Side-chain swaps in a nanobody against a HicB family antitoxin

The target is a type II toxin-antitoxin system HicB family antitoxin from unclassified Syntrophobacterales.

Target sequence, possibly a single domain: MGQIYTALIRKSKLEYVAVCLELNITARGTDIADIETNLKNAIEVYLEDVKEHPETIVSPISTEELIEFLV

Starting nanobody, numbered sequentially along the chain: QVQLVETGGGLVQAGGSLRLSCVASGGTSSIRDVGWFRQAPGKERDFVAGIRWRSGRTYYQDSVKGRFTISRDNAKNTVYLQMNSLKPEDTAVYYCKALVLSNPSYLDFDSVWGRGTLVTVSS

Co-folded model of the target and the binder:
């Protein structure tokens, strides 16, 4: 399954915050390169974990959680 | 809280070798990935190499493949970067970074950075 993931990245005070919409994974970083690397690696770590723990439920971000991220 | 300390930097001639160490302490059970980054003067910080904490899978920036090797100590709190065939363009401050799962109930990841260690490669 070819996987395309959607990321929203924003700056909050002195750090960047990102969320992967399809997996509801969040990451923080100090600059653009840091946050992009962190989110990419977080997704990959999670997908490796799911293979070893098939009981893991994958859920997209809810509308409510998305609103909280944007504030 | 995870803390990282880098050691092993120094001055070396081109073609030489150095081994960097990154010792992790604190809540190390939250670590999911450790990587090395470097920042040359006037440049942005660049990825060098990384290792997945659980699987042990390694990955490298193309410019260092075949020259650099990342590895993890069997005692599991130390990550190494073996740097061989060093070139002047490898001169930089090298930083260790850990990707940590900060909230096990949510998939909330953060990074912890070390203070850096200077590597100077003279030609």
């Amino acid at each position: 399954m070819g996987q395309i993931y959607t990321a929203l990245i924003r700056k909050s005070k002195l750090e960047y915050v990102a969320v992967c919409l399809e997996l509801n994974i969040t990451a923080r970083g100090t600059d653009i390169a840091d946050i992009e690397t962190n989110l990419k690696n977080a997704i990959e770590v999670y997908l490796e974990d799911v293979k070893e723990h098939p009981e893991t439920i994958v859920s997209p971000i809810s509308t409510e959680e998305l609103i909280e991220f944007l504030v | 809280q995870v803390q990282l300390v880098e050691t092993g930097g120094g001055l070396v001639q081109a073609g030489g070798s150095l081994r960097l160490s990154c010792v992790a302490s604190g809540g190390t059970s939250s670590i999911r990935d450790v990587g090395w980054f470097r920042q040359a003067p006037g440049k942005e910080r660049d990825f060098v190499a990384g290792i997945r904490w659980r699987s042990g899978r390694t990955y490298y920036q193309d410019s260092v493949k075949g020259r650099f090797t990342i590895s993890r100590d069997n005692a599991k709190n130390t990550v190494y970067l073996q740097m061989n065939s060093l070139k002047p363009e490898d001169t930089a401050v090298y930083y260790c970074k850990a990707l940590v799962l900060s909230n096990p109930s949510y998939l909330d990841f953060d990074s912890v950075w070390g203070r850096g260690t200077l590597v100077t490669v003279s030609s």

All structures and binding outcomes here are computed predictions, and none is an experimental measurement.

1. L99S sharply reduces predicted binding. In the starting design, Leu99 of the binder's CDR3 rests against Asn38, Asn41 and Ala42 on a target helix. Serine is short and polar, so it probably cannot cover this patch, and the variant has no reliably modelled position on the target. The starting design remains the parent sequence.

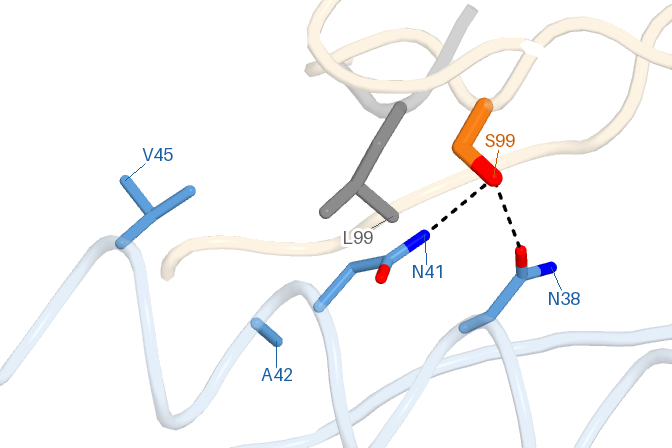
L99S beside target Asn38, Asn41, Ala42 and Val45, with the old side chain gray, the new one orange and target residues blue. These views use one predicted model apiece and draw its polar contacts as dashes; only those that persist from model to model count as bonds in the text.

2. R52S/D110P is predicted to bind far worse and is not kept. The binder's Arg52, in CDR2, forms salt bridges with target Glu44 and Glu48 and lies against Val45, while its Asp110, in CDR3, touches target Arg28. Serine removes a complementary charge, and proline removes another while constraining the backbone. The resulting complex is too uncertain to show which swap matters more.

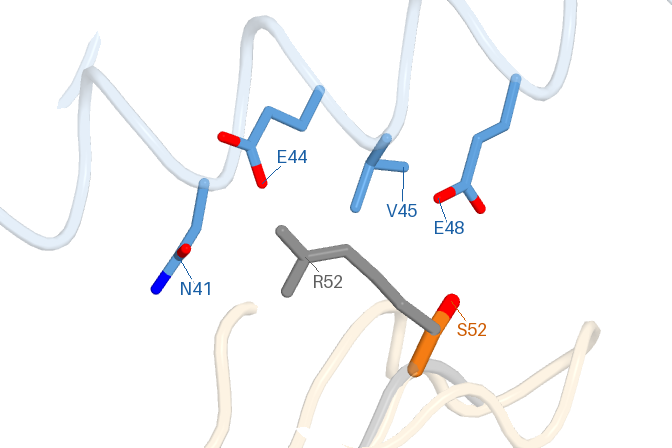
R52S near target Asn41, Glu44, Val45 and Glu48, with the variant overlaid on the parent's pose.

3. With K97N, predicted affinity falls steeply. Lys97 in the binder's CDR3 makes a salt bridge to target Asp34 and a hydrogen bond to Asn38. Asparagine can form hydrogen bonds but lacks lysine's charge and reach, which likely explains why no dependable binding arrangement emerges. Lysine stays.

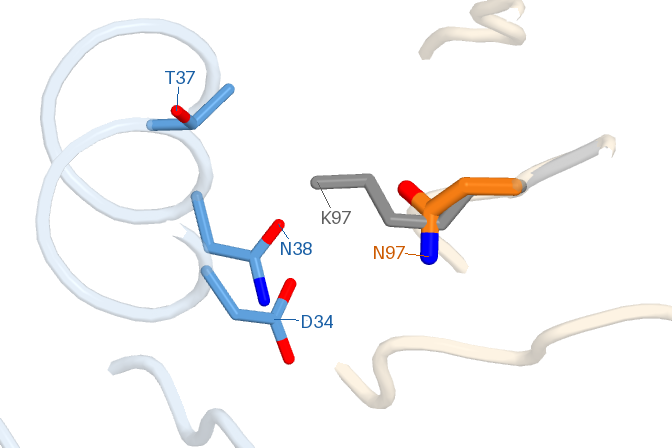
K97N near target Asp34, Thr37 and Asn38, with the variant overlaid on the parent's pose.

4. R32S/D108H is a much better predicted binder. In CDR3, Asp108 only grazes Thr26 on a target strand, whereas His108 lies against it and forms a hydrogen bond. In CDR1, Ser32 touches target Val45 as arginine did. Elsewhere, binder Asp33 meets target Asn41, framework Phe37 meets target Ala33, and framework Arg45 pairs with target Asp31, although binder Arg52 loses its packing against Glu48. The interface appears to settle more broadly, but neither swap can be credited alone. This variant becomes the parent sequence.

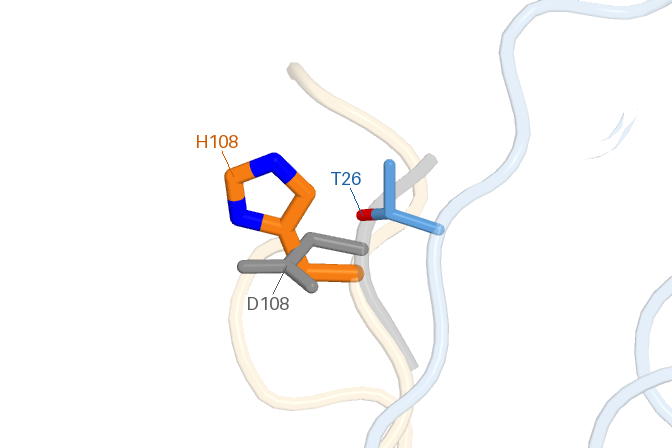
D108H beside target Thr26.

5. Y106T improves predicted binding and is carried forward. Both tyrosine and threonine at this CDR3 position merely brush target Asn24 and Thr26, so direct contact does not explain the gain. The binder's nearby His108, however, now also rests against target Ala27 and Arg28. The smaller, β-branched threonine may help the loop lie along the target strand.

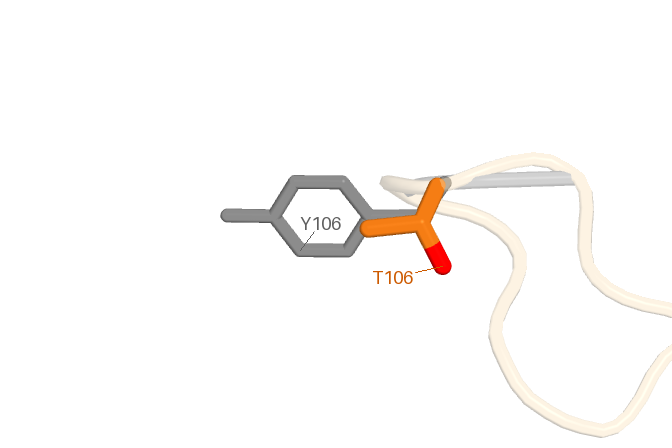
Y106T, with no target residue near enough to be drawn.

6. S32E is expected to be a weaker binder, so serine stays. Glutamate still touches target Val45, but the binder's Arg45 loses a hydrogen bond to target Thr30. A negative charge is plausibly unwelcome beside a hydrophobic residue on a helix that already carries Glu44, Glu48 and Asp49.

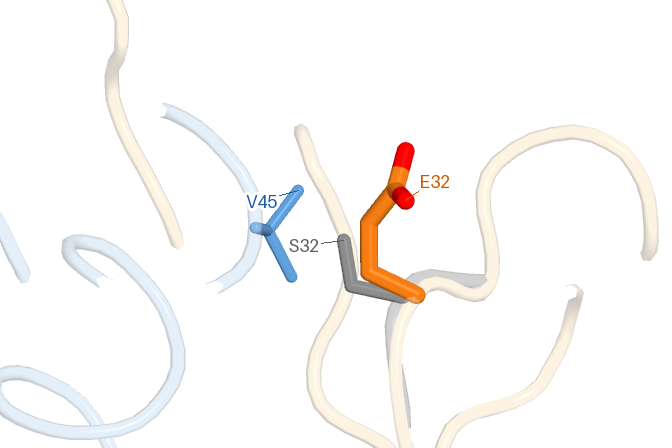
S32E beside target Val45.

7. Predicted binding is greatly reduced for S32L/R57E, which is discarded. Leu32 keeps the contact with target Val45. In CDR2, Glu57 gives up arginine's salt bridge to target Glu44 and finds no lasting partner. Binder Asp33, Arg45 and His108 also lose contacts with target Asn41, Thr30 and Thr26, respectively. Charge repulsion from the acidic helix is a reasonable explanation, though the bulkier leucine may contribute.

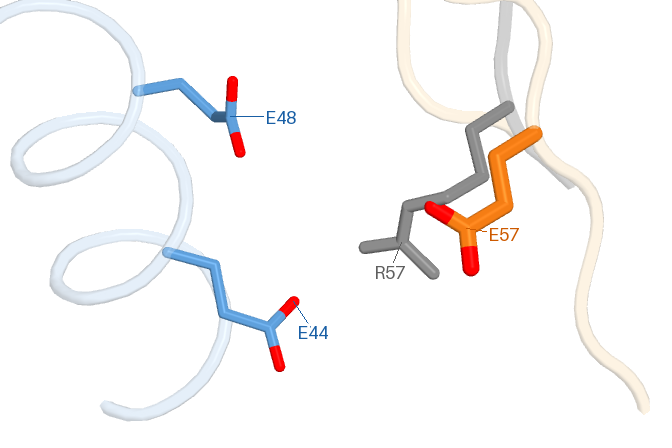
R57E near target Glu44 and Glu48.

8. L99I/H108F is a far poorer predicted binder than the parent sequence. Ile99 touches target Asn38 and Asn41, as leucine does. Phe108 stays against target Thr26 and Arg28 but loses Ala27 and cannot make histidine's hydrogen bond to Thr26. Hydrogen bonds also disappear from binder Arg45 and Trp113 to target Thr30, and from binder Arg52 to target Asn41. Either change in shape could be shifting the interface, and neither is kept.

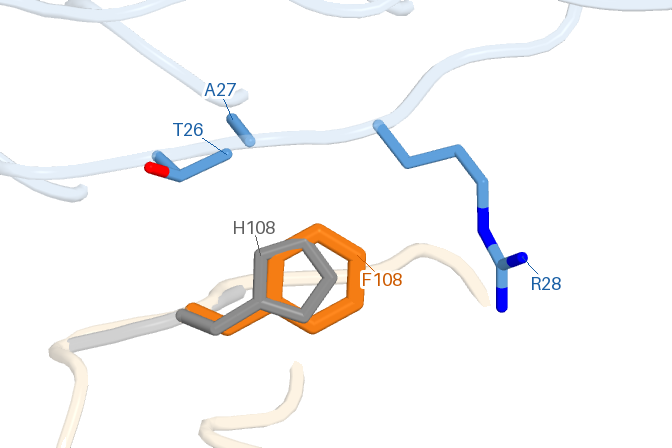
H108F beside target Thr26, Ala27 and Arg28.

9. R54F/F109Y leaves predicted binding essentially unchanged, and the parent sequence stands. In CDR2, Phe54 loses arginine's salt bridges to target Asp49 and Glu52. In CDR3, Tyr109 preserves phenylalanine's packing against target Ile25, Ala27 and Ala42, along with its backbone hydrogen bonds to Thr26 and Arg28. Binder Arg57 gains a salt bridge to target Glu48, while binder Leu107 leaves target Tyr46. Arg54 thus seems dispensable in this setting, although opposing effects could be cancelling.

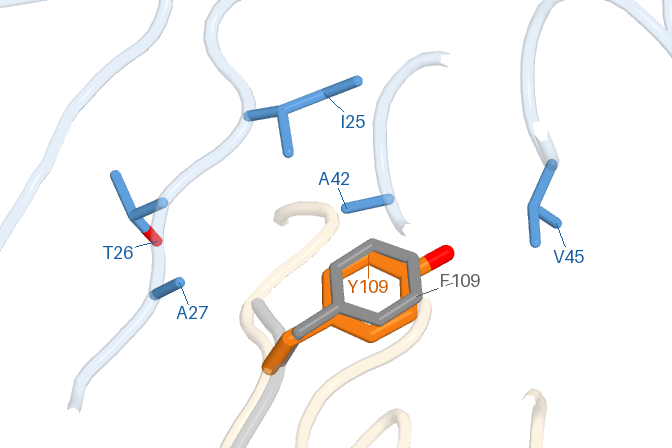
F109Y among target Ile25, Thr26, Ala27, Ala42 and Val45.

10. S32A/R54P is predicted to bind much worse and is set aside. Ala32 still touches target Val45, while Pro54 has no persistent contact in place of the salt bridges to Asp49 and Glu52. Binder Arg57 again pairs with target Glu48, and binder Arg45 loses target Thr30. The previous variant gave up the same salt bridges without a net cost, so proline's backbone constraint or the loss of serine's hydroxyl is a likelier cause.

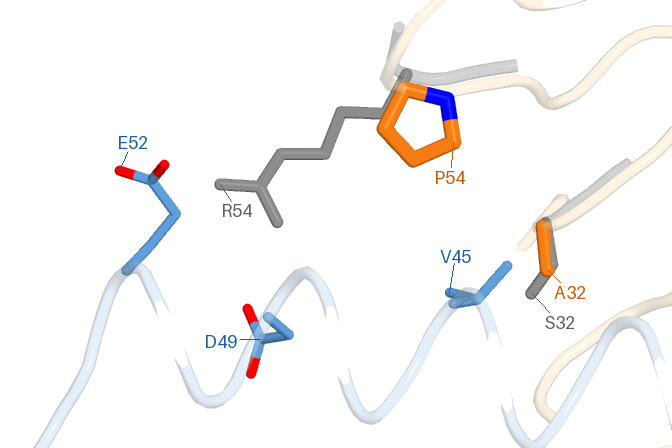
S32A/R54P near target Val45, Asp49 and Glu52.

11. L99A causes a large fall in predicted affinity. Leucine covers target Asn38 and Asn41, whereas alanine scarcely reaches Asn38. The binder's Phe109 also loses its packing against target Ile25 and Ala27, and its Trp113 loses a hydrogen bond to target Asp34. Taken with L99S, this suggests that leucine's bulk both fills the helix surface and supports neighbouring contacts. Leu99 is retained.

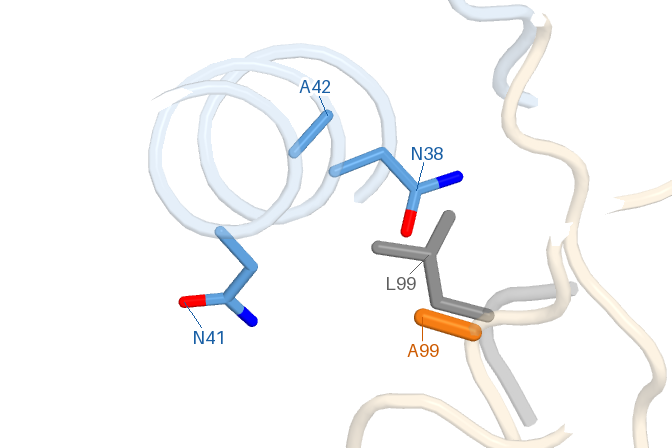
L99A beside target Asn38, Asn41 and Ala42.

12. For S32T/S111G, predicted binding is reduced, and the parent sequence is unaltered. Thr32 maintains the contact with target Val45. In CDR3, Gly111 lacks the hydroxyl with which serine can bond to target Asp34 and Asn38, and only skims Arg28 and Asn38. Binder Phe109 gains target Val45, but binder Arg45 and Trp113 lose their links to target Asp31 and Thr30. A looser polar network may be responsible, though the swaps are not separated.

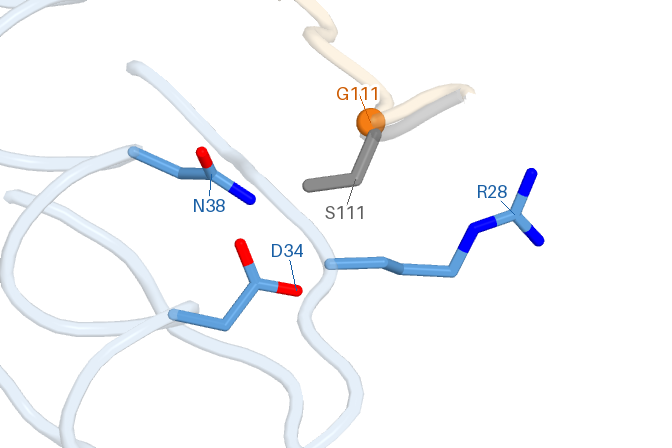
S111G near target Arg28, Asp34 and Asn38.

13. S32V/R52L is expected to be a much weaker binder and is dropped. Val32 touches target Val45 as serine does. Leu52 makes only marginal contact with Val45 and cannot replace arginine's hydrogen bond to target Asn41 or its salt bridges to Glu44 and Glu48. Binder His108 and Trp113 also lose contacts with target Ala27 and Asp34. As in variant 2, the result points to a need for Arg52, but again a second swap accompanies its removal.

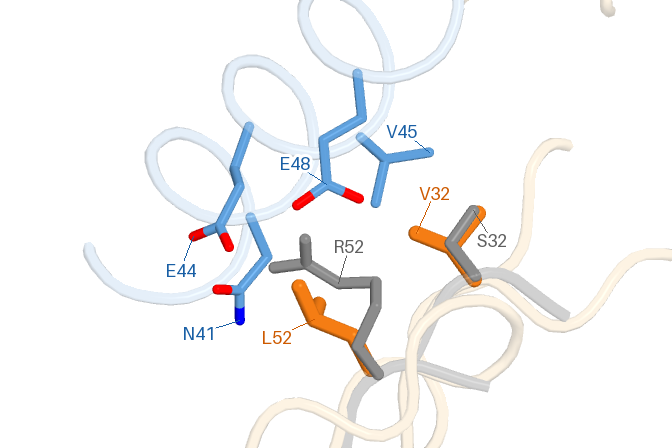
S32V/R52L near target Asn41, Glu44, Val45 and Glu48.

14. With S105E/L107N, predicted affinity rises, and this variant becomes the parent sequence. Neither serine nor glutamate at CDR3 position 105 holds a contact with the target. Asn107, like leucine, lies against target Ile25 and Tyr46 and keeps the backbone hydrogen bond to Thr26. The contacts therefore do not account for the gain, but they do show that position 107 can serve without a hydrophobic side chain in this model.

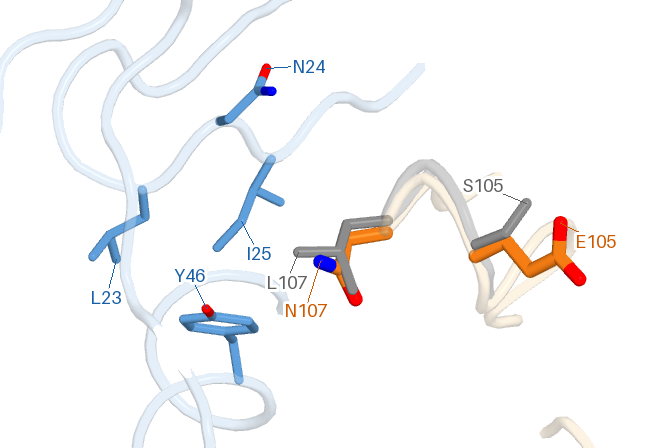
S105E/L107N, with target Leu23, Asn24, Ile25 and Tyr46 drawn.

15. S32I/R54K is a poorer predicted binder and is not adopted. Ile32 remains against target Val45. Lys54 keeps the positive charge but does not sustain arginine's salt bridge to target Glu52. Binder Asp33 gains a hydrogen bond to target Asn41, and binder Asp110 packs against target Arg28, yet these do not compensate. Since variant 9 tolerates losing Arg54, the replacement of Ser32 may contribute.

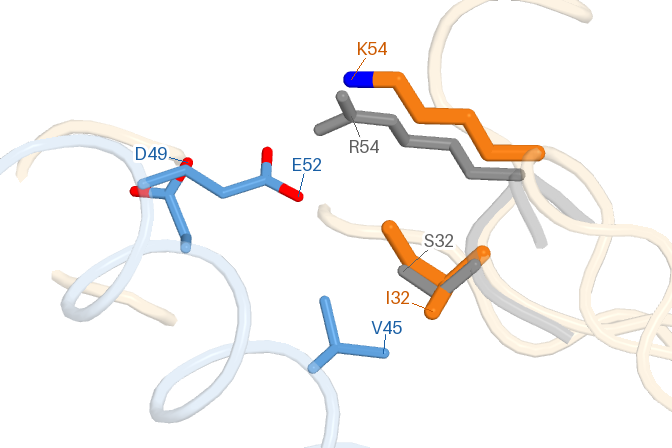
S32I/R54K near target Val45, Asp49 and Glu52.

16. R57N/L99F greatly reduces predicted binding, and both swaps are rejected. In the parent sequence, binder Arg57 pairs with target Glu44 and binder Leu99 rests on target Asn38 and Asn41. Asparagine removes the charge, and phenylalanine's rigid ring may crowd the helix. The variant cannot be placed on the target with confidence, so both explanations remain inferences.

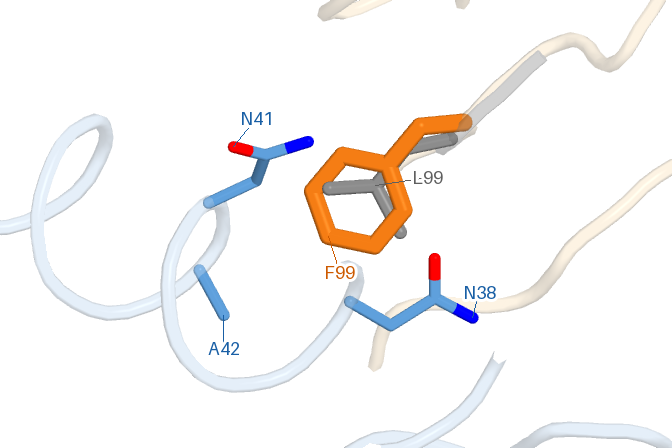
L99F beside target Asn38, Asn41 and Ala42.

17. K97N/D110E is predicted to bind far worse and is not carried forward. The swaps replace binder Lys97, which bonds to target Asp34 and Asn38, and lengthen binder Asp110, which now forms a salt bridge with target Arg28. No trustworthy complex results. K97N alone has the same effect on the starting design, so it probably suffices here, and little can be concluded about Glu110.

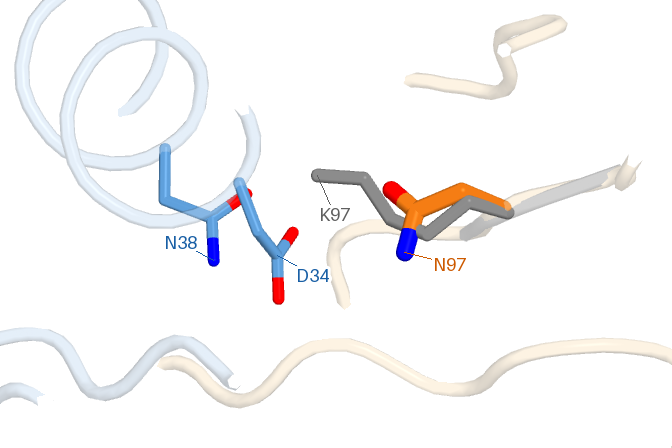
K97N near target Asp34 and Asn38, with the variant overlaid on the parent's pose.

18. Predicted binding is about the same with H108T. Threonine still lies against target Thr26 but lacks histidine's hydrogen bond to it and its reach to Ala27 and Arg28. Binder Asp110 gains packing against target Arg28, while binder Phe109 loses target Ala27. Histidine's extra contacts thus appear not to be essential, and another polar residue can serve. With no gain, the parent sequence keeps His108.

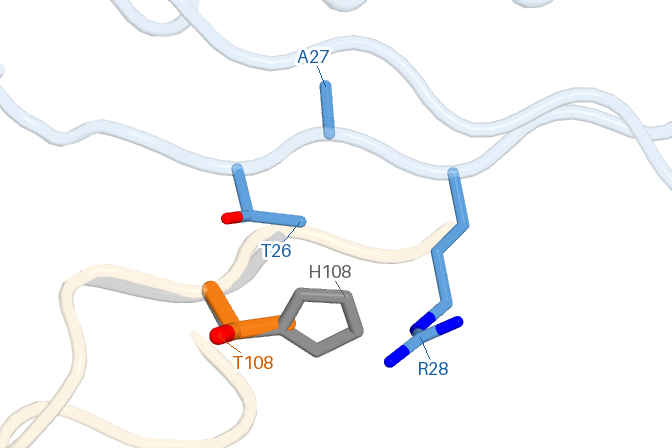
H108T beside target Thr26, Ala27 and Arg28.

19. Y59F/F109M brings a steep fall in predicted affinity and is discarded. In CDR2, Phe59 lacks the hydroxyl that lets tyrosine bond to target Asn41. In CDR3, flexible methionine replaces the ring that sits among target Ile25, Ala27 and Ala42 while the backbone pairs with Thr26 and Arg28. The modelled placement becomes unreliable, and the loss could come from either swap.

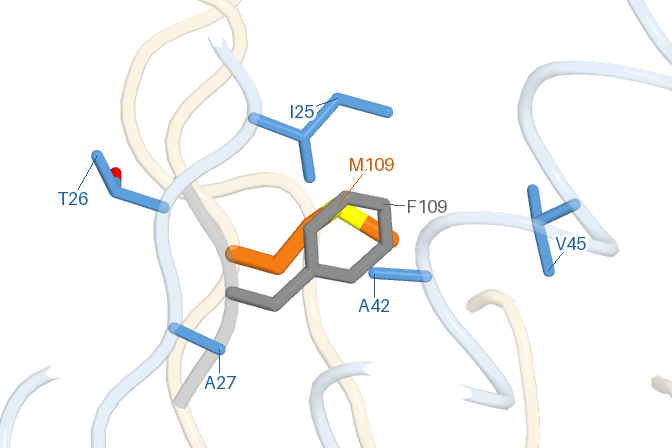
F109M among target Ile25, Thr26, Ala27, Ala42 and Val45.

The best design overall is variant 14, which carries R32S/S105E/Y106T/L107N/D108H. It has a confidently modelled interface and is predicted to bind far better than the starting design.

Final nanobody: QVQLVETGGGLVQAGGSLRLSCVASGGTSSISDVGWFRQAPGKERDFVAGIRWRSGRTYYQDSVKGRFTISRDNAKNTVYLQMNSLKPEDTAVYYCKALVLSNPETNHFDSVWGRGTLVTVSS

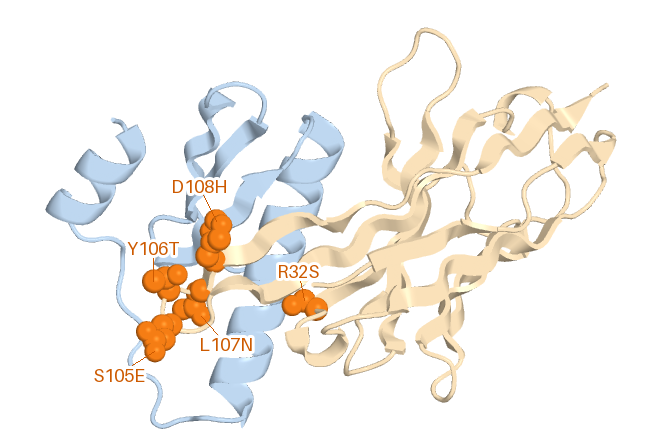
The final complex, with the target pale blue, the binder pale orange and side chains that differ from the start shown as orange spheres.

The predictions favor a binder that lays CDR3 along the target's Ile25 to Arg28 strand while covering the adjacent helical surface. Binder positions 107 and 109 supply the backbone hydrogen bonds. An aromatic residue at 109 fills the hydrophobic patch of target Ile25, Ala27 and Ala42, and histidine or threonine suits 108. Threonine is preferred to tyrosine at 106, and Glu105 and Asn107 are favored as a pair.

On the helix, the firmest evidence, from single swaps, supports binder Leu99 against target Asn38 and Asn41, and binder Lys97 against target Asp34 and Asn38. Paired swaps suggest keeping binder Arg52 and Arg57 opposite target Glu44 and Glu48, the hydroxyls of Tyr59 and Ser111 for hydrogen bonding, and Asp110 opposite target Arg28. Binder Arg54 appears more negotiable. At binder position 32, every residue tried touches target Val45, but no variant that replaces serine is predicted to match its parent.

The predictions argue against shrinking Leu99, neutralizing Lys97 or bringing negative charge toward the acidic helix. Less certainly, they also disfavor proline at binder positions 54 and 110, and replacing the arginine or hydroxyl-bearing contacts at 52 and 59 with purely hydrophobic side chains.